# Mutating a minibinder against a Flavobacteriales DUF4268 protein

The target is a DUF4268 domain-containing protein from Flavobacteriales, possibly represented here by a single domain.

Target sequence: MFSKEESKRLTKLFWTSFGKYMGKHQSSLGKNIKWVNYKTGLKDIYFRLKADSKTADISIEIQHKDDGIRELFYDQFLELKTIFTSMVGEWIWEKEVYNQHGQKISRIYIPIEGKVNIYIKDTWKECFEFFEQNIVPLDEFWSEFNEIFKQLEK

Starting binder, 88 residues: DLMDIIKDVKKMSKKKRIELMKIVLEKGIKIGALNEIQLKLFKDIVENPDKWAKKDPKVAAMLLAIIAQKDPKLIDEIAKEAKKILNQ

A model of the two together, with the target as the first chain:
Amino acid sequence: MFSKEESKRLTKLFWTSFGKYMGKHQSSLGKNIKWVNYKTGLKDIYFRLKADSKTADISIEIQHKDDGIRELFYDQFLELKTIFTSMVGEWIWEKEVYNQHGQKISRIYIPIEGKVNIYIKDTWKECFEFFEQNIVPLDEFWSEFNEIFKQLEK
Amino acid sequence: DLMDIIKDVKKMSKKKRIELMKIVLEKGIKIGALNEIQLKLFKDIVENPDKWAKKDPKVAAMLLAIIAQKDPKLIDEIAKEAKKILNQ
């Protein structure tokens, strides 16, 4: 069992270490990207990397409060599902789920198959590889296809 | 193959790419593949190519991807048109 102070230290070290791990990658635009805190360029659409003491996942979260707007953006992702799957992989598509705050969102995600514990360094490498294997193709997909989403925002 | 067509489209000159996009847009309209926002975007590219100079290869890829998902048989037709245009 870890103290609160040790848990905070390991969490910070985990994400700092992941950031360093990803330092070998540059964006397709040749810019430094903050992989841990990815900026999609759109309001209420986030690419999230999550890890805790049990599991990890990478997700696209669509968080617009208005159901009609949220579903419009989700449906636009659906219209690109075939190319998304080809470029990124077979993910789980959820038009409607509730997050930990009780907010209704849309989500497209994939969890790690192995066990990860952010407090056990021996599990970190597999988690970093999982994140890398998914976020790099996702960035490539987004770089190619974000324009139609920007038009929806207008 | 959709990715091969996308690669070919990106290698095209702007003039040839717009020519192909007109053909693909017409096919997409015929099968009802495009919503109002998509139609407005794709028509704007075809009608105002200078406005979209930096982005038109990516917008063309988006149009192809949407249509490929709706009617995969059209991809073979489009591949033939793309090769024809590239050989001109």
């Amino acid at each position: 069992m870890f103290s609160k102070e040790e848990s905070k230290r390991l969490t910070k070290l985990f994400w700092t270490s992941f950031g360093k791990y990803m330092g070998k990658h540059q964006s397709s635009l040749g810019k430094n990207i903050k992989w841990v805190n990815y900026k999609t360029g759109l309001k209420d659409i986030y690419f999230r990397l999550k890890a805790d003491s049990k599991t990890a996942d990478i997700s696209i979260e669509i968080q617009h409060k208005d159901d009609g707007i949220r579903e419009l953006f989700y449906d636009q992702f659906l219209e690109l599902k075939t190319i998304f799957t080809s470029m990124v992989g077979e993910w789980i598509w959820e038009k409607e789920v509730y997050n930990q705050h009780g907010q209704k969102i849309s989500r497209i995600y994939i969890p790690i198959e192995g066990k990860v514990n952010i407090y056990i360094k021996d599990t970190w490498k597999e988690c970093f590889e999982f994140f890398e294997q998914n976020i790099v193709p996702l960035d490539e997909f987004w770089s190619e296809f974000n324009e139609i989403f920007k038009q929806l925002e207008k | 193959d959709l990715m091969d067509i996308i690669k070919d489209v990106k290698k095209m000159s702007k003039k040839k790419r717009i020519e192909l996009m007109k053909i693909v847009l017409e096919k997409g309209i015929k099968i009802g593949a495009l919503n109002e926002i998509q139609l407005k975007l794709f028509k704007d590219i075809v009608e105002n190519p200078d406005k979209w100079a930096k982005k038109d290869p990516k917008v063309a890829a988006m149009l192809l991807a949407i249509i490929a998902q709706k009617d995969p048989k059209l991809i073979d037709e489009i591949a033939k048109e793309a090769k024809k245009i590239l050989n001109q």

The site is mostly helical and spans two stretches of the target, Q76 to M87 and S143 to K154, mixing hydrophobic side chains with polar and charged ones. All structures and outcomes here come from computation, not experiment. Each candidate mutates the binder and is compared with the best design so far, initially the starting one.

## Q to R at position 38, V to T at position 59

What follows from a new positive charge in helix 3 and a hydroxyl in helix 4?

Result: A large predicted loss. Binder Q38 originally hydrogen-bonds to target Q76 and E79 and rests against I148, while V59 only grazes target E147. The candidate has no reliable modelled placement, and the two effects cannot be separated.

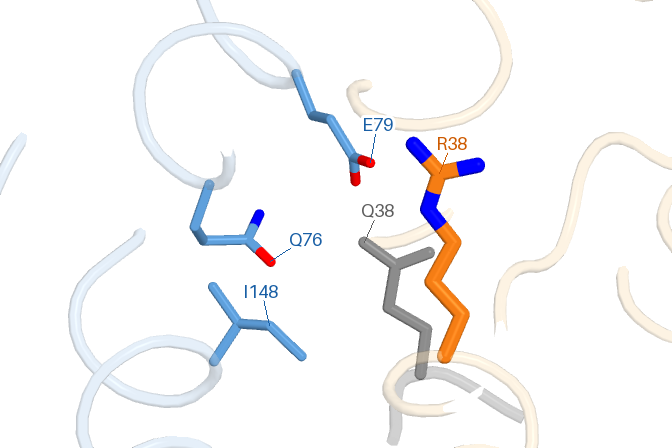
Q to R at position 38, overlaid on the earlier pose near target Q76, E79 and I148, with the old side chain gray, the new orange and target residues blue. Here and below, any dashes link polar atoms that lie close in one sampled model; a bond that most other predictions lack is treated as absent in the text.

## L to I at position 2, K to Y at position 10

How does helix 1 take a leucine isomer and an aromatic ring?

Result: The candidate ranks far lower. Binder L2 hardly reaches target I83, but K10 forms a salt bridge with target E144, which neutral tyrosine cannot replace. That may explain the loss, though both residues change and the new pose is uncertain.

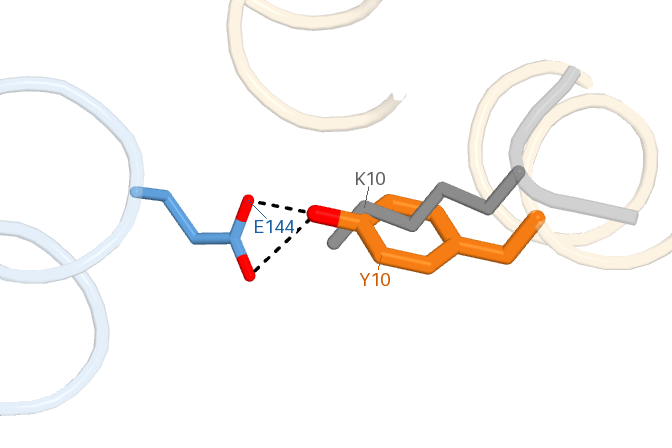
K to Y at position 10, with target E144.

## M to F at position 62, Q to R at position 69

What do two larger side chains do in helix 4?

Result: They are predicted to impair binding severely. Binder M62 lies against target F145, E147 and I148. Binder Q69 hydrogen-bonds to the target backbone at L78, K81 and T82. Either replacement might crowd its surroundings, but no dependable pose shows this.

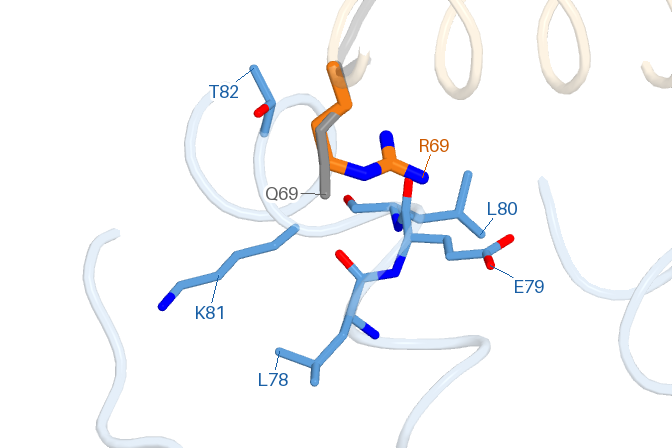
Q to R at position 69, overlaid on the earlier pose beside target L78 through T82.

## V to L at position 59

How does one extra carbon in helix 4 affect the design?

Result: It scores below the start. Binder V59 makes only glancing contact with target E147, and the leucine variant cannot be placed confidently. The contacts leave this loss unexplained.

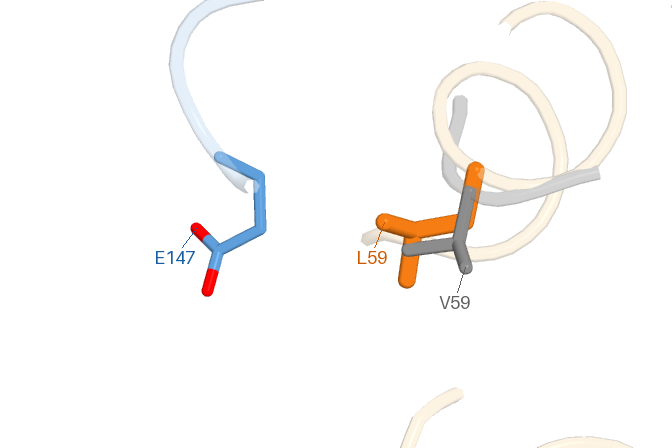
V to L at position 59, with target E147.

## I to L at position 37, Q to M at position 38

What happens when these helix 3 neighbours are both nonpolar?

Result: A predicted loss. Binder I37 rests on target L152, a contact leucine might preserve, but methionine cannot reproduce Q38's hydrogen bonds to target Q76 and E79. Their removal is a plausible cause, unconfirmed by any trustworthy pose.

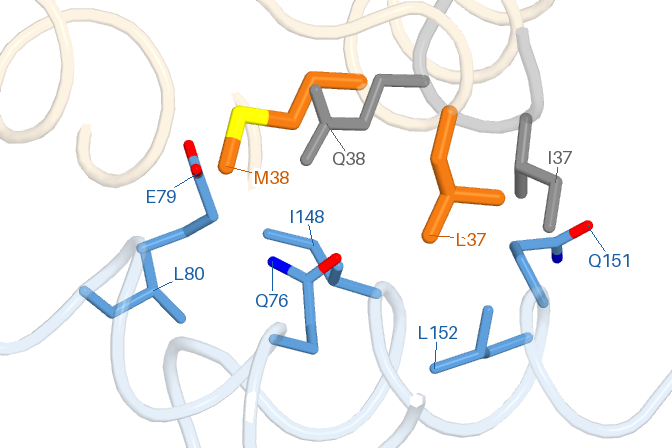
I to L at position 37 and Q to M at position 38, with target Q76, E79, I148 and L152.

## W to K at position 52

How does lysine compare with tryptophan in helix 4?

Result: It ranks much lower, with no reliable pose. Binder W52 leans on target E147. Although lysine complements that residue's charge, it lacks the broad, rigid ring, which may matter more.

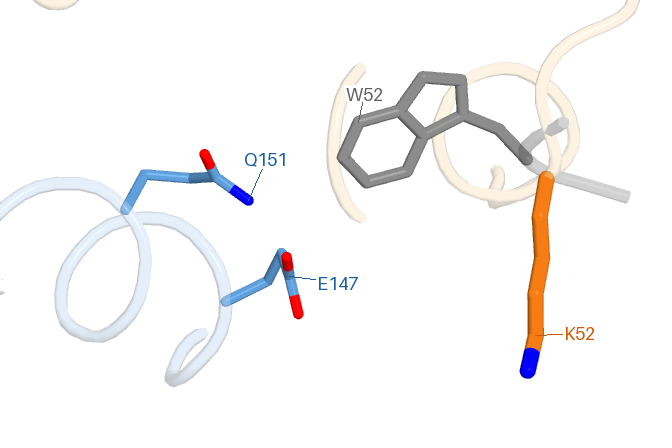
W to K at position 52, with target E147 and Q151.

## L to R at position 41

What does a long, charged side chain do here in helix 3?

Result: The predicted loss is large. Binder L41 sits against target Q151. Arginine's placement is unresolved, but burying its charge where leucine fits could be costly.

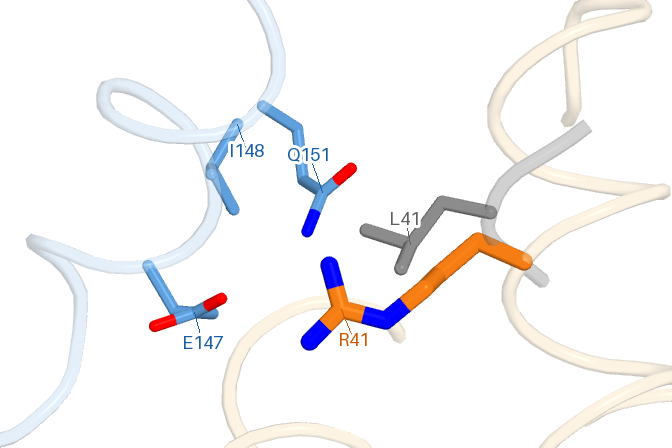
L to R at position 41, with target E147, I148 and Q151.

## Q to S at position 69

What comes of a much shorter polar residue in helix 4?

Result: The candidate scores below the start and has no dependable pose. Serine can hydrogen-bond, but is probably too short to reach the target backbone from L78 to T82 as glutamine's amide does.

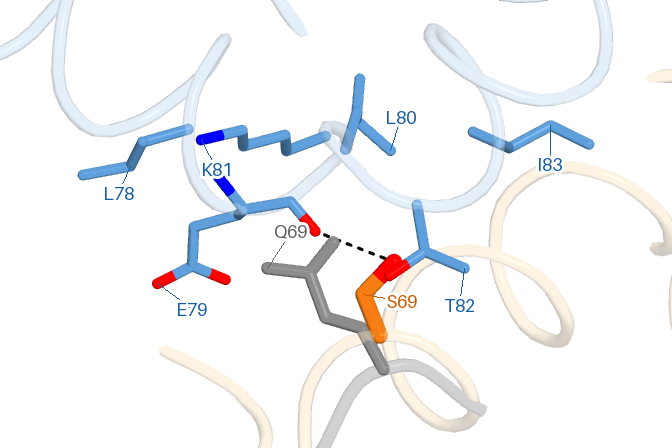
Q to S at position 69, with target L78 through I83.

## L to A at position 2, L to F at position 41

How does the design respond when one leucine shrinks and another becomes aromatic?

Result: It ranks far lower. Alanine trims a binder residue that only brushes target I83, while phenylalanine adds rigid bulk beside target Q151. With the pose uncertain, either could be responsible.

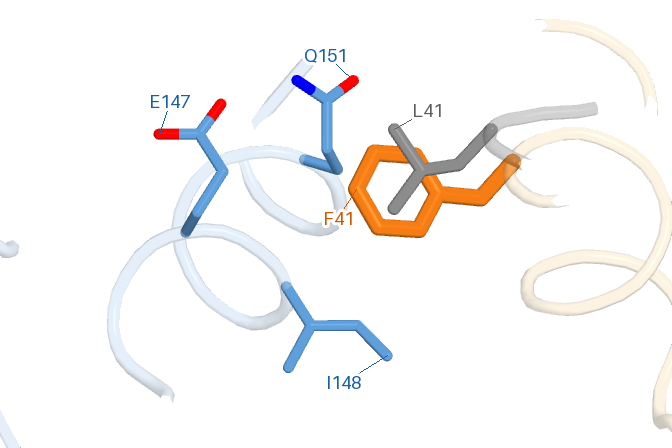
L to F at position 41, with target E147, I148 and Q151.

## K to R at position 10, K to M at position 55

What happens when one lysine is replaced by another cation and one by a neutral chain?

Result: This pair is predicted to impair binding sharply. Binder K10 and K55 form salt bridges with target E144 and E147, respectively. Methionine cannot maintain its bridge, and arginine changes the other's geometry. No reliable pose distinguishes these explanations.

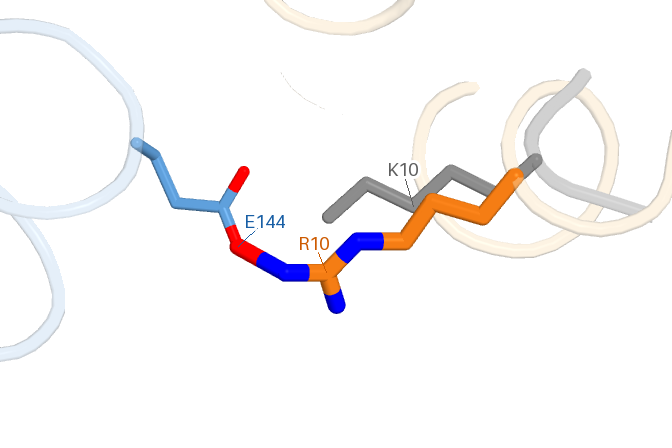
K to R at position 10, with target E144.

## W to L at position 52

How does a smaller hydrophobic residue fare in this helix 4 position?

Result: Leucine scores far below tryptophan, and its placement is uncertain. Since lysine also ranks poorly, the large ring beside target E147 seems to supply something that neither charge nor hydrophobicity alone replaces.

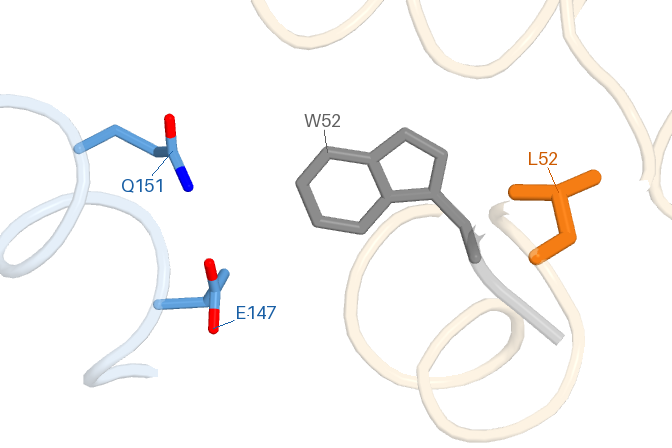
W to L at position 52, overlaid on the earlier pose near target E147 and Q151.

## L to T at position 41

What does a short, polar side chain do here in helix 3?

Result: A large predicted loss, without a trustworthy pose. Threonine may fall short of target Q151. Taken with arginine and, less clearly, phenylalanine, this suggests that both leucine's shape and its nonpolar character matter.

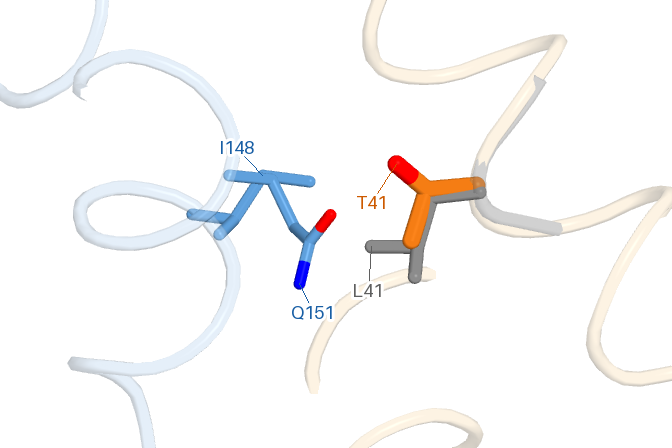
L to T at position 41, with target I148 and Q151.

## M to S at position 62

What follows from shortening this helix 4 methionine to serine?

Result: A large predicted gain, making this the best design so far. Binder S62 keeps methionine's contact with target I148 but gives up F145 and E147. Binder W52 meanwhile switches from target E147 to Q151. Removing bulk may let the helices settle together better, even though position 62 itself touches less.

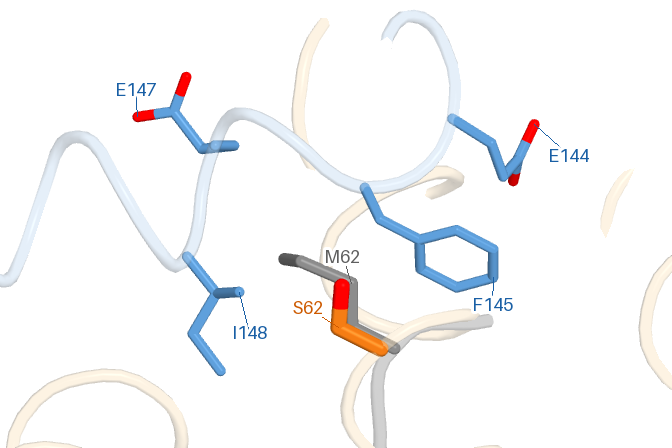
M to S at position 62, with target E144, F145, E147 and I148.

## I to F at position 37

With S62 in place, what does an aromatic ring do in helix 3?

Result: It is predicted to improve binding and is carried forward. Isoleucine rests on target L152, whereas phenylalanine also reaches I148 and Q151, probably covering more of this largely nonpolar patch. Binder K58 also gains contact with target E147.

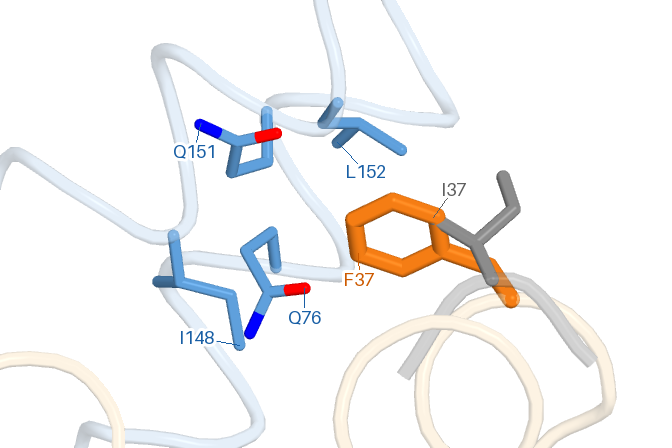
I to F at position 37, with target I148, Q151 and L152.

## F to S at position 37, A to L at position 61

What happens when helix 3 loses bulk and helix 4 gains it?

Result: The candidate ranks far below the best design so far. Binder S37 leaves target I148 and Q151 and scarcely reaches L152, and binder L41 also loses I148. Binder L61 meets target F145, where alanine meets E144. Uncovering the nonpolar patch probably hurts, though L61 may contribute.

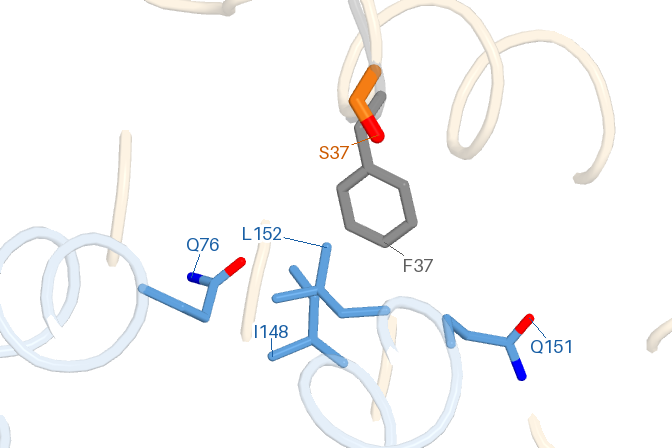
F to S at position 37, with target I148, Q151 and L152.

## V to L at position 24, Q to N at position 69

How does a longer side chain in helix 2 combine with a shorter amide in helix 4?

Result: A predicted gain, and both mutations join S62 and F37 in the best design so far. Binder N69 hydrogen-bonds to the target backbone at E79 and T82, rather than L78, K81 and T82, and still packs against E79 and T82. Unlike serine, it retains an amide. Elsewhere, binder M3 reaches target M87, Q38 regains its hydrogen bond to target Q76, and K58 leaves target E147.

Position 24 has no lasting target contact before or after, but could influence the binder's fold, so neither mutation gets sole credit.

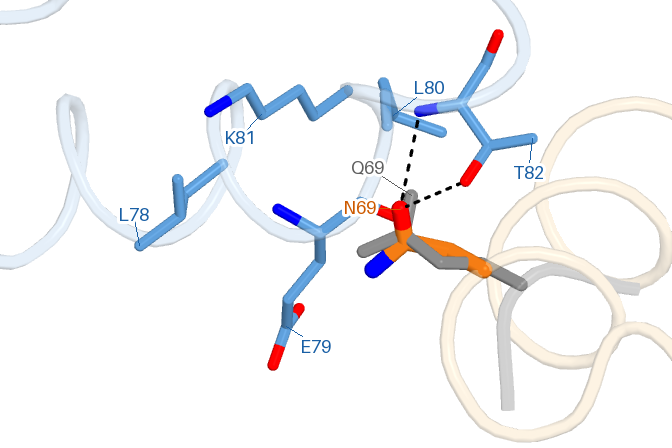
Q to N at position 69, with target L78 through T82.

## L to F at position 2, S to W at position 62

What do new aromatic rings in helices 1 and 4 bring?

Result: The design scores far lower. Binder F2 adds target F145 to its I83 contact. Binder W62 adds target F145 and E147 and hydrogen-bonds to the E144 backbone, which lies under a new contact from binder K58. However, binder M3 loses target I83 and M87, and Q38 loses its bond to target Q76. The added bulk may displace contacts elsewhere, though neither ring is tested alone.

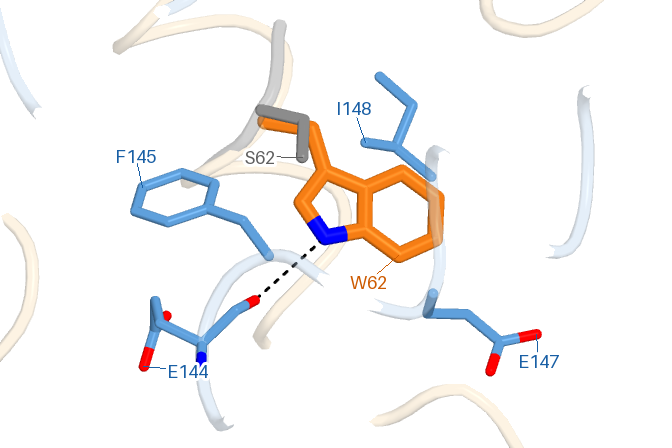
S to W at position 62, with target E144, F145, E147 and I148.

## Q to F at position 38

How does a ring compare with an amide in this helix 3 position?

Result: Phenylalanine is predicted to impair binding. It rests against target Q76 but cannot replace the hydrogen bonds to Q76 and E79. Binder F37 also loses target I148, and V59 loses target E147. This polar spot appears to suit glutamine, consistent with the paired arginine and methionine candidates.

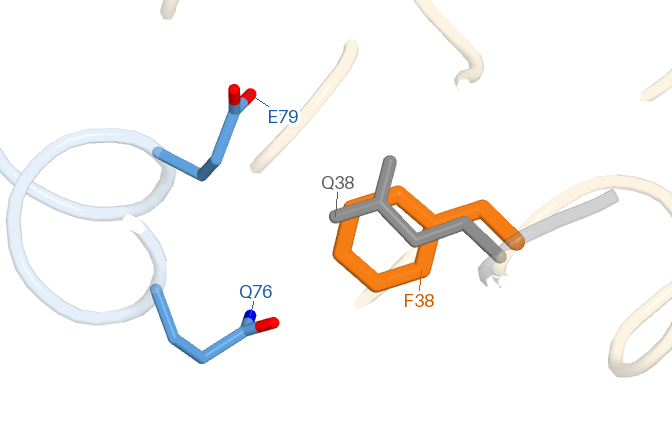
Q to F at position 38, with target Q76 and E79.

## What the target wants from a binder

The best design overall carries V to L at position 24, I to F at position 37, M to S at position 62 and Q to N at position 69. It ranks far above the start, with a confidently predicted interface.

Final sequence: DLMDIIKDVKKMSKKKRIELMKILLEKGIKIGALNEFQLKLFKDIVENPDKWAKKDPKVAASLLAIIANKDPKLIDEIAKEAKKILNQ

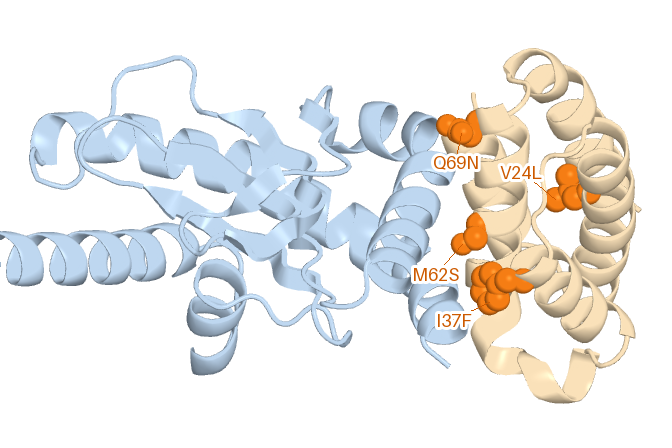
The final complex, with the target pale blue, the binder pale orange and side chains that differ from the start as orange spheres.

The predictions favor hydrophobic cover over target I148, Q151 and L152, supplied by an aromatic ring at binder position 37, leucine at 41 and tryptophan at 52. Binder L2, M3 and A65 cover the other nonpolar area, around target I83, M87 and F145. Position 62 does best with a small side chain, and serine there gives the largest predicted gain.

Amides suit binder positions 38 and 69, where they hydrogen-bond with the target's Q76 to T82 stretch. Lysines at binder positions 10 and 55 pair with target E144 and E147, although they are only ever replaced alongside other mutations.

The predictions argue against bulk at position 62, leucine at 59, serine at 69, nonpolar residues at 38, and the tested replacements of L41 and W52. They also suggest judging a mutation across the whole interface, since a side chain can gain contacts while the design ranks lower.